# Fitting a minibinder to a Streptomyces DUF5133 protein

A surface that mixes charged and nonpolar side chains poses an awkward chemical problem: covering the greasy parts also strips water from the charges beside them. The site on this target, a DUF5133 domain-containing protein from Streptomyces, is such a surface, mostly helical, with leucines and a tyrosine among arginines and glutamates.

Target sequence: MLLPRPDTIRTLLARYYELQLEHSQDSHYELQRSLEDVTYTLCVSTGTRTVQDALLAAEAILRTSPTDQQPAFQIPEQRNTPPGPASHPSAP

Starting minibinder, 89 residues: PPEWIEEIINQMGKIFDSFGEGDLKEQFKNEAYSAYENGELSVDVLAYIAFAYANELAELIENSPEAQKKLEKALKAFLKLIKRIRAQQ

In silico complex, binder last:
């Protein structure tokens, strides 16, 4: 499977984190569908089965990219919950 | 840099300042301005960089539910800014 471009990964991750925040503010049906679609796309793009594994794989792709500026830190957070805002009990 | 870039950087910078995380703020700003200088900065890329550093902050405060709640509220306000800027693009 071909690896997606770093900017595609950054865009997907940004949309994922934004949708997580929006979903916690306003659990609108269209937002839930959008979150599921981005999550699925992340999983497909990274060859993983769960969003948690997709996030880890996505950050690993960005860490090994030679040409783009990358954040200086590793994939964060707890195993079962993405690091997004507080829609989950282990998040603040 | 365009005003929308400065606006996003400044609002996230205030969040780091409110937690006393000046080193993290400077790392975020350096990454964002470097991406701009490389001609690769879109609203989505800048938002990703901001949330990546916000995740680092979330780890630093993981043992303080009060701090976590403060961060969540600040990030929700930050997201409103992102949405307004994206709509103006």
């Amino acid at each position: 499977m071909l690896l997606p471009r770093p900017d595609t990964i950054r865009t997907l991750l940004a949309r994922y984190y934004e949708l997580q925040l929006e979903h916690s503010q306003d659990s609108h049906y269209e937002l839930q569908r959008s979150l599921e679609d981005v999550t699925y796309t992340l999983c497909v793009s990274t060859g993983t089965r769960t969003v948690q594994d997709a996030l880890l794989a996505a950050e690993a792709i960005l860490r090994t990219s030679p040409t783009d500026q990358q954040p200086a830190f590793q994939i964060p957070e707890q195993r079962n919950t993405p690091p997004g805002p507080a829609s989950h009990p282990s998040a603040p | 840099p365009p005003e929308w870039i400065e606006e996003i950087i400044n609002q996230m910078g205030k969040i780091f300042d409110s937690f006393g995380e000046g080193d993290l703020k400077e790392q975020f700003k350096n990454e964002a301005y470097s991406a701009y200088e490389n001609g690769e900065l879109s609203v989505d890329v800048l938002a990703y960089i901001a949330f990546a550093y916000a995740n680092e902050l979330a780890e630093l405060i993981e043992n303080s539910p009060e701090a976590q709640k403060k961060l969540e509220k600040a990030l929700k306000a930050f997201l409103k800014l992102i949405k307004r800027i994206r709509a103006q693009q």

All structures and binding outcomes here are computed, and none comes from an experiment. Each mutant is made from, and compared with, the parent sequence, meaning the best design up to that point.

## Along the binder's third helix

Histidine in place of Asp44, in the binder's third helix, is predicted to impair binding. The aspartate rests against the target's Thr11, close to the like charge of target Glu18. Histidine should relieve that repulsion, yet the mutant cannot be placed reliably on the target, so there are no new contacts to read. The ring may be too bulky here, or the acid may be useful despite its neighbour.

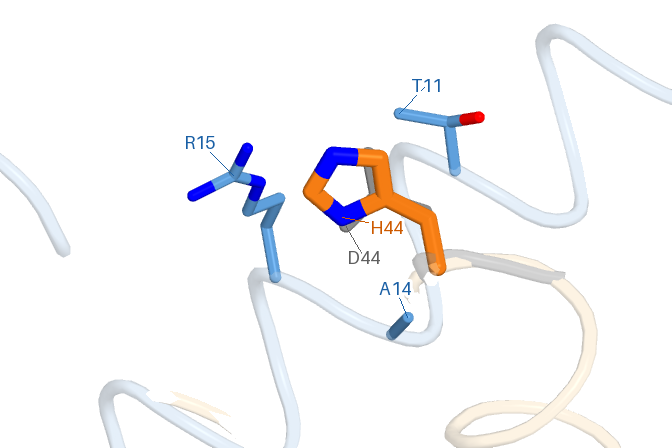
Histidine (orange) in place of binder Asp44 (gray), overlaid on the parent's pose, with target Thr11, Ala14 and Arg15 in blue. Dashes in these pictures mark polar contacts in a single prediction; some don't hold up in repeat predictions, and the text doesn't count them.

With lysine in place of Ala52, further along the same helix, computed binding goes up. The alanine has no stable contact, and the lysine only grazes the target's Gln74. The binder shifts, however: its Glu72 gains a hydrogen bond to target Ser24, and its Asp44 is no longer close to target Glu18. The benefit may owe more to this repositioning than to the lysine's own contact. Lys52 is carried forward.

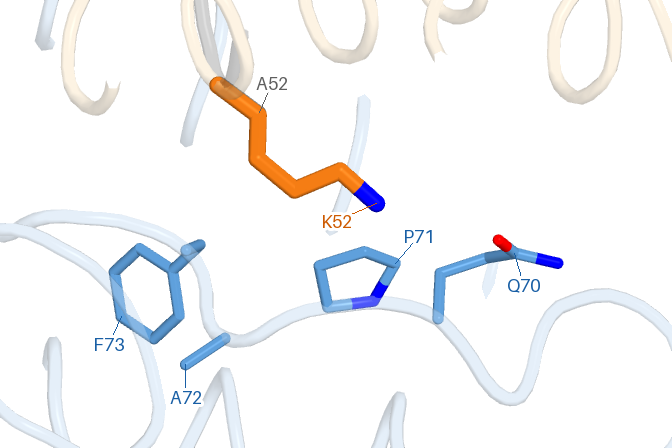
Lysine in place of binder Ala52, with target Gln70, Pro71, Ala72 and Phe73.

Phenylalanine in place of Asp44 underperforms badly in silico. Where the parent sets a short acid against target Thr11, the mutant offers a large nonpolar ring and finds no dependable binding arrangement. Taken with histidine, this suggests that the spot accommodates rings poorly.

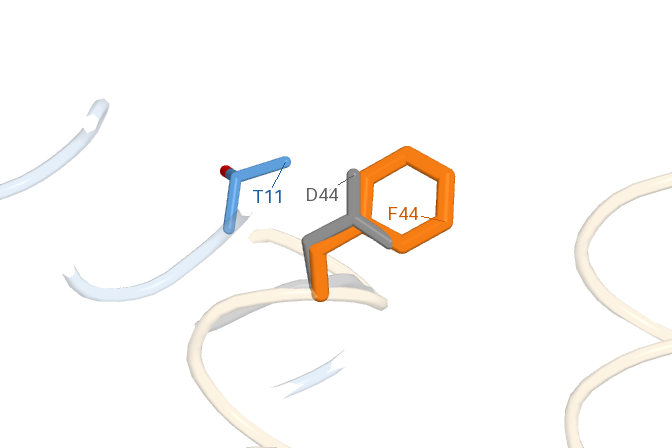
Phenylalanine in place of binder Asp44, overlaid on the parent's pose, with target Thr11.

## The fourth helix and the loop before it

The mutant with threonine in place of Leu75, in the fourth helix, is predicted to bind far more weakly. The leucine lies against the target's Leu21, a simple hydrophobic pairing, whereas the threonine mutant has no well-defined position on the target. Threonine is shorter, polar and less comfortable in a helix, so it probably sacrifices nonpolar contact and may unsettle the helix too.

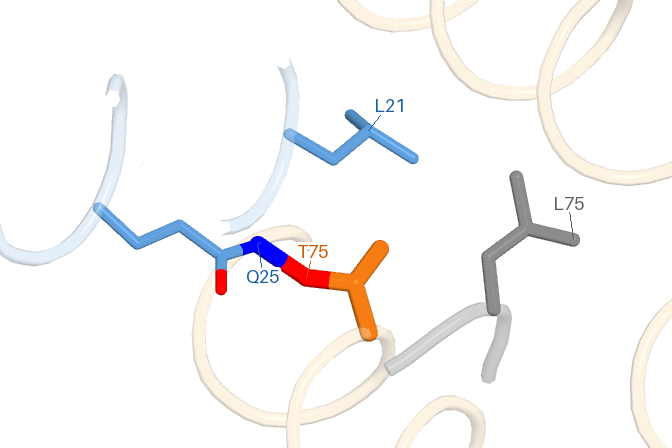
Threonine in place of binder Leu75, with target Leu21 and Gln25.

Next door, methionine in place of Lys76 is predicted to improve binding. The lysine leans on target Leu21 and Gln25; methionine keeps both and adds Glu22. As the binder resettles, its Tyr48 reaches target Ala14 and its Glu72 switches its hydrogen bond from target Ser24 to Gln25, although its Glu31 approaches the like charge of target Asp68. Methionine is long and flexible like lysine but has no charge to keep hydrated, which plausibly suits the edge of a hydrophobic patch. Met76 joins the parent sequence.

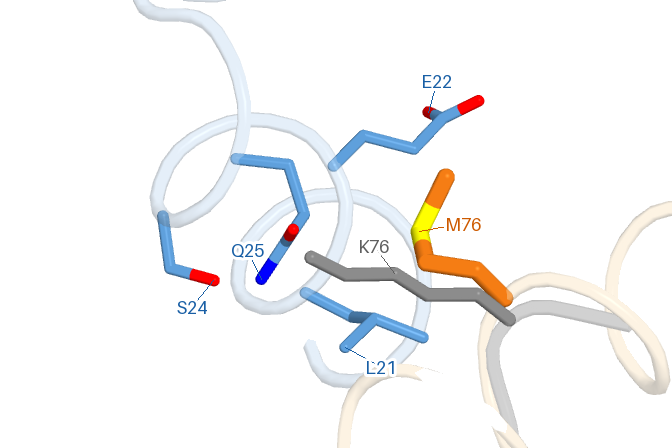
Methionine in place of binder Lys76, with target Leu21, Glu22, Ser24 and Gln25.

Lysine in place of Glu62, in the binder loop preceding this helix, outperforms the parent in silico. Neither side chain holds a contact with the target, so any explanation is indirect. In the adjusted complex, binder Asp44 forms a salt bridge with target Arg15 and binder Arg86 settles against that same arginine, while binder Tyr48 leaves target Ala14. Reversing the charge also makes an acidic binder less negative, which may help near the target's glutamates. Lys62 is kept.

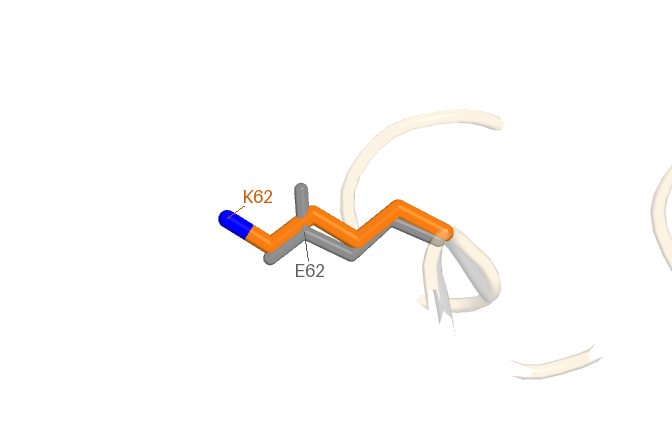
Lysine in place of binder Glu62, with the old binder overlaid on the new pose and no target residue near enough to draw.

## Facing the target's Arg15, Tyr17 and Glu18

With asparagine in place of Phe51, in the binder's third helix, computed binding goes down sharply. The phenyl ring spans target Tyr17, Glu18 and Leu21, and without it no convincing complex emerges. A small polar amide presumably cannot cover the broad nonpolar surface formed by a tyrosine ring, a leucine and the carbon stem of a glutamate.

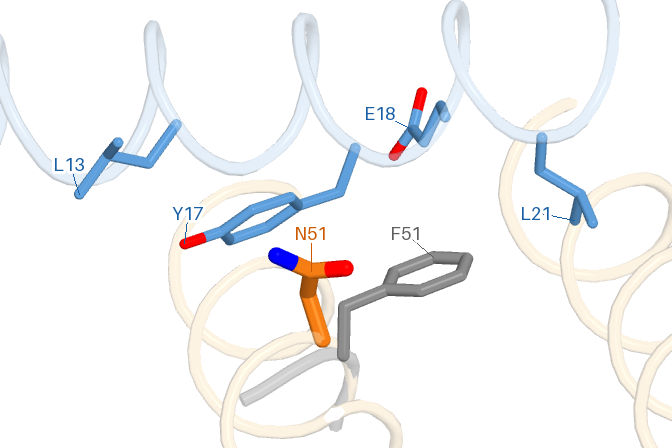
Asparagine in place of binder Phe51, overlaid on the parent's pose, with target Leu13, Tyr17, Glu18 and Leu21.

Glutamine in place of Arg86, near the end of the fourth helix, is predicted to impair binding severely. The arginine makes a salt bridge to target Glu18 and lies along target Arg15 despite their shared positive charge. Glutamine removes that repulsion but merely brushes Glu18. The ion pair and the long side chain's packing appear to be worth much more than the repulsion costs.

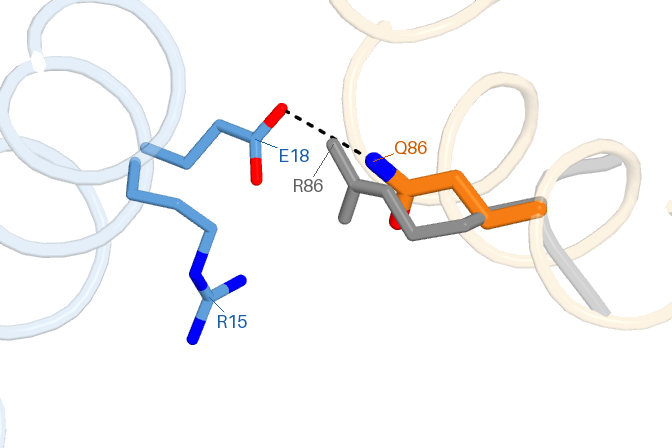
Glutamine in place of binder Arg86, with target Arg15 and Glu18.

Tyrosine in place of Arg86 also underperforms by a wide margin in silico. An aromatic ring could in principle stack on target Arg15, but it cannot replace the salt bridge to Glu18, and this mutant's placement is too uncertain to assign contacts. Both replacements point to a need for positive charge on a long side chain.

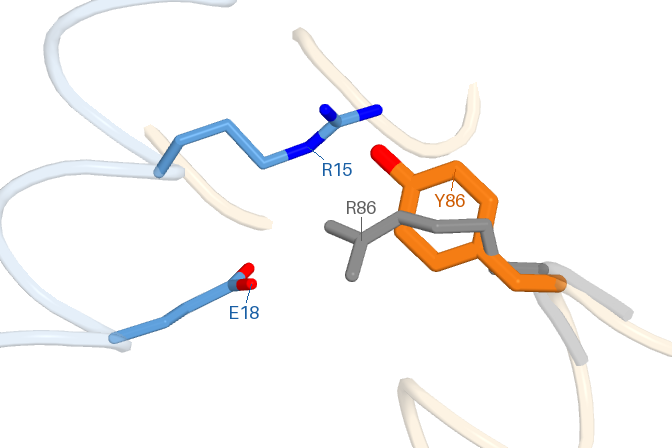
Tyrosine in place of binder Arg86, overlaid on the parent's pose, with target Arg15 and Glu18.

Back in the third helix, arginine in place of Tyr48 gives a mutant predicted to bind much more weakly. The tyrosine nestles among target Arg10, Leu13, Tyr17 and Leu62 and hydrogen-bonds to Glu59. Arginine might seem a good partner for that glutamate, but no trustworthy arrangement results. It probably fits the leucines less well than a ring does, and it would bring positive charge close to target Arg10.

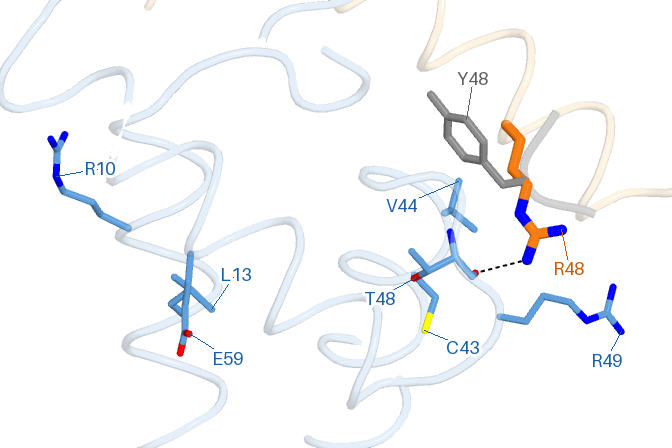
Arginine in place of binder Tyr48, with target residues including Arg10, Leu13, Arg49 and Glu59.

## The amino terminus and the contact helices

Leucine in place of Pro1, at the binder's amino terminus, leaves computed binding essentially unchanged. Neither residue engages the target steadily, so the extra hydrophobic surface apparently has nothing to cover. The parent keeps its proline.

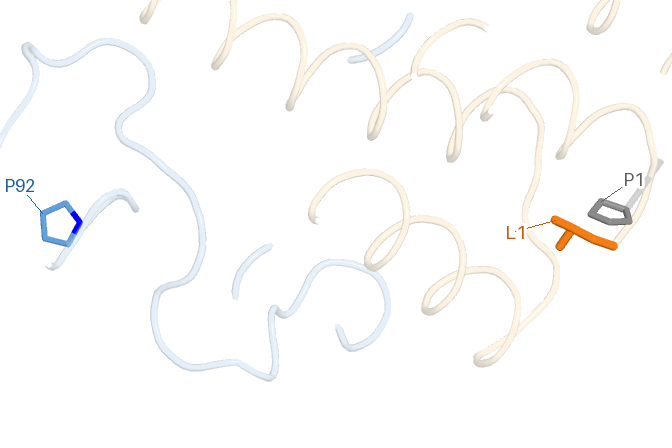
Leucine in place of binder Pro1, with target Pro92.

Asparagine in place of Leu79, in the fourth helix, sends computed binding down. The leucine lies across target Glu18 and Glu22; asparagine still touches Glu18 and now hydrogen-bonds to Glu22. The binder also moves, bringing its Tyr48 against target Glu59 and its Tyr53 against target Pro71, but taking its Phe51 off target Leu21. A hydrogen bond that competes with water seems poor compensation for lost hydrophobic packing.

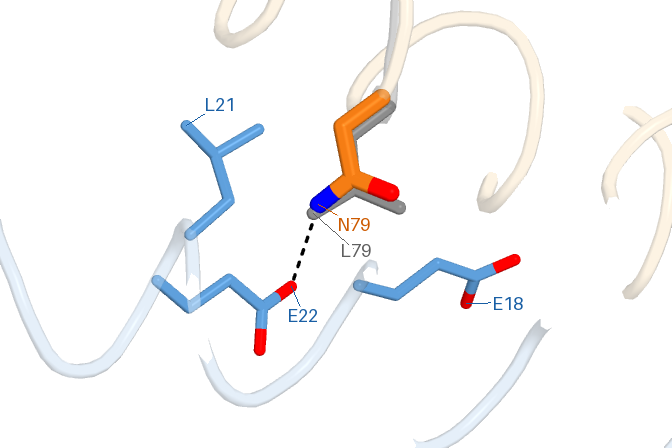
Asparagine in place of binder Leu79, with target Glu18, Leu21 and Glu22.

The mutant with alanine in place of Asp44, in the third helix, is predicted to bind more weakly. Alanine preserves the contact with target Thr11 but gives up the salt bridge to Arg15, and in the shifted complex binder Arg86 no longer rests on that arginine. Bulk cannot be the trouble with alanine, so the carboxylate itself seems to contribute, at least in this parent.

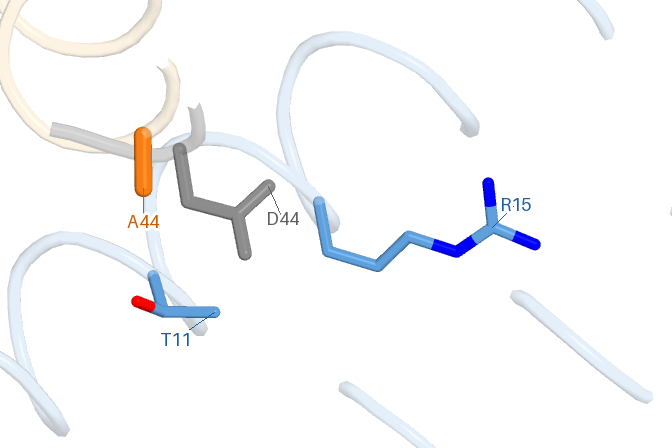
Alanine in place of binder Asp44, with target Thr11 and Arg15.

## The second and third helices

Tyrosine in place of Ser34, in the binder's second helix, performs about as well as the parent in silico. The binder's position changes, but neither serine nor the much larger tyrosine makes a lasting target contact. Ser34 stays.

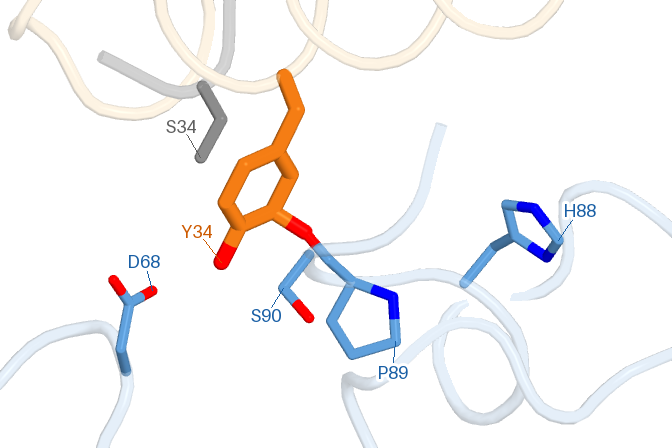
Tyrosine in place of binder Ser34, with target Asp68, His88, Pro89 and Ser90.

Beside it, glutamine in place of Tyr33 makes no appreciable difference to predicted binding. Again the complex shifts without either side chain engaging the target, which suggests that this stretch lies outside the working interface. The replacement is not retained.

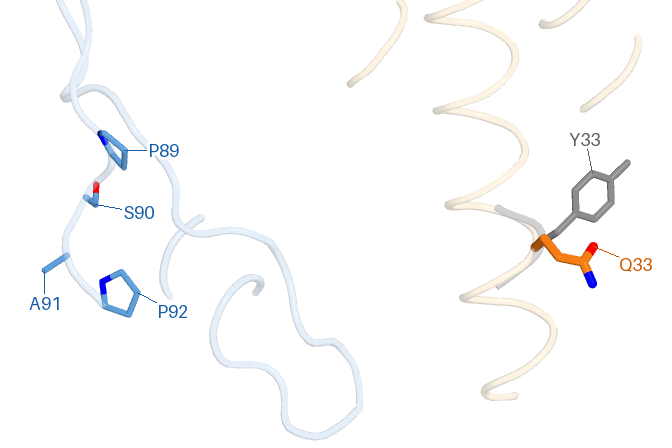
Glutamine in place of binder Tyr33, with target Pro89, Ser90, Ala91 and Pro92.

With glutamine in place of Tyr48, in the third helix, computed binding goes down steeply. An amide could conceivably mimic tyrosine's hydrogen bond to target Glu59, but it offers far less surface to Arg10, Leu13, Tyr17 and Leu62, and the mutant has no clear docking position. Since both neutral glutamine and charged arginine fare poorly, loss of the aromatic ring is the likelier common cause.

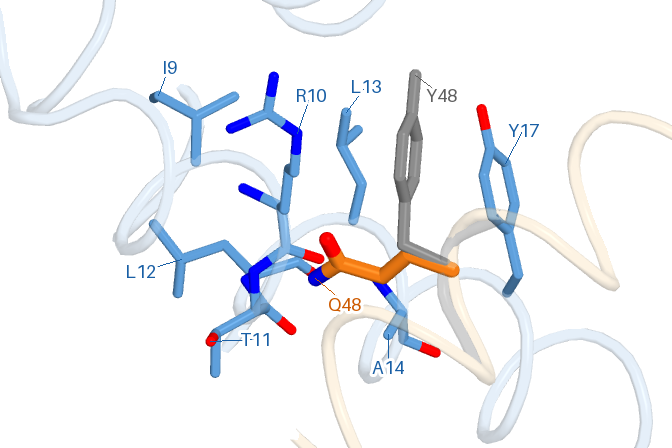
Glutamine in place of binder Tyr48, overlaid on the parent's pose, with target residues including Arg10, Leu13, Ala14 and Tyr17.

## The interface as a whole

The best design of the series carries Lys52, Lys62 and Met76, and is predicted to bind far more tightly than the starting minibinder, through a confidently modelled interface.

Its sequence: PPEWIEEIINQMGKIFDSFGEGDLKEQFKNEAYSAYENGELSVDVLAYIAFKYANELAELIKNSPEAQKKLEKALMAFLKLIKRIRAQQ

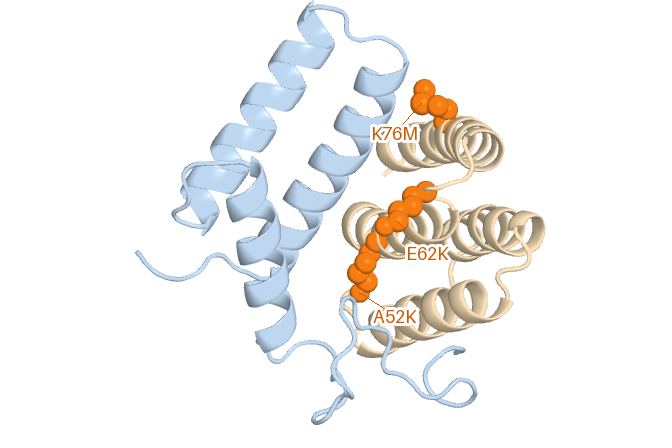
The whole final complex, with the target in pale blue, the binder in pale orange and the replaced side chains Lys52, Lys62 and Met76 as orange spheres.

The predictions favor a binder whose third and fourth helices present an aromatic and aliphatic centre. Position 48 wants tyrosine, with its ring against the target's Leu13, Tyr17 and Leu62 and a hydrogen bond to Glu59. Position 51 wants a broad nonpolar ring over target Tyr17 and Leu21. Leucines at 75 and 79 and methionine at 76 extend that cover across target Leu21 and the neighbouring glutamates.

Around this centre, the models favor matched charges: a short acid at binder position 44 for target Arg15, and arginine at 86 for target Glu18. Binder Lys83 pairs with target Glu22 as well, though no mutant tests it. Lysines at 52 and 62 are preferred for reasons that seem indirect, while the replacements tried at 1, 33 and 34 matter little. The changes to avoid, on these predictions, are polar substitutes for the central rings and leucines, a ring or alanine at 44, and loss of the positive charge at 86.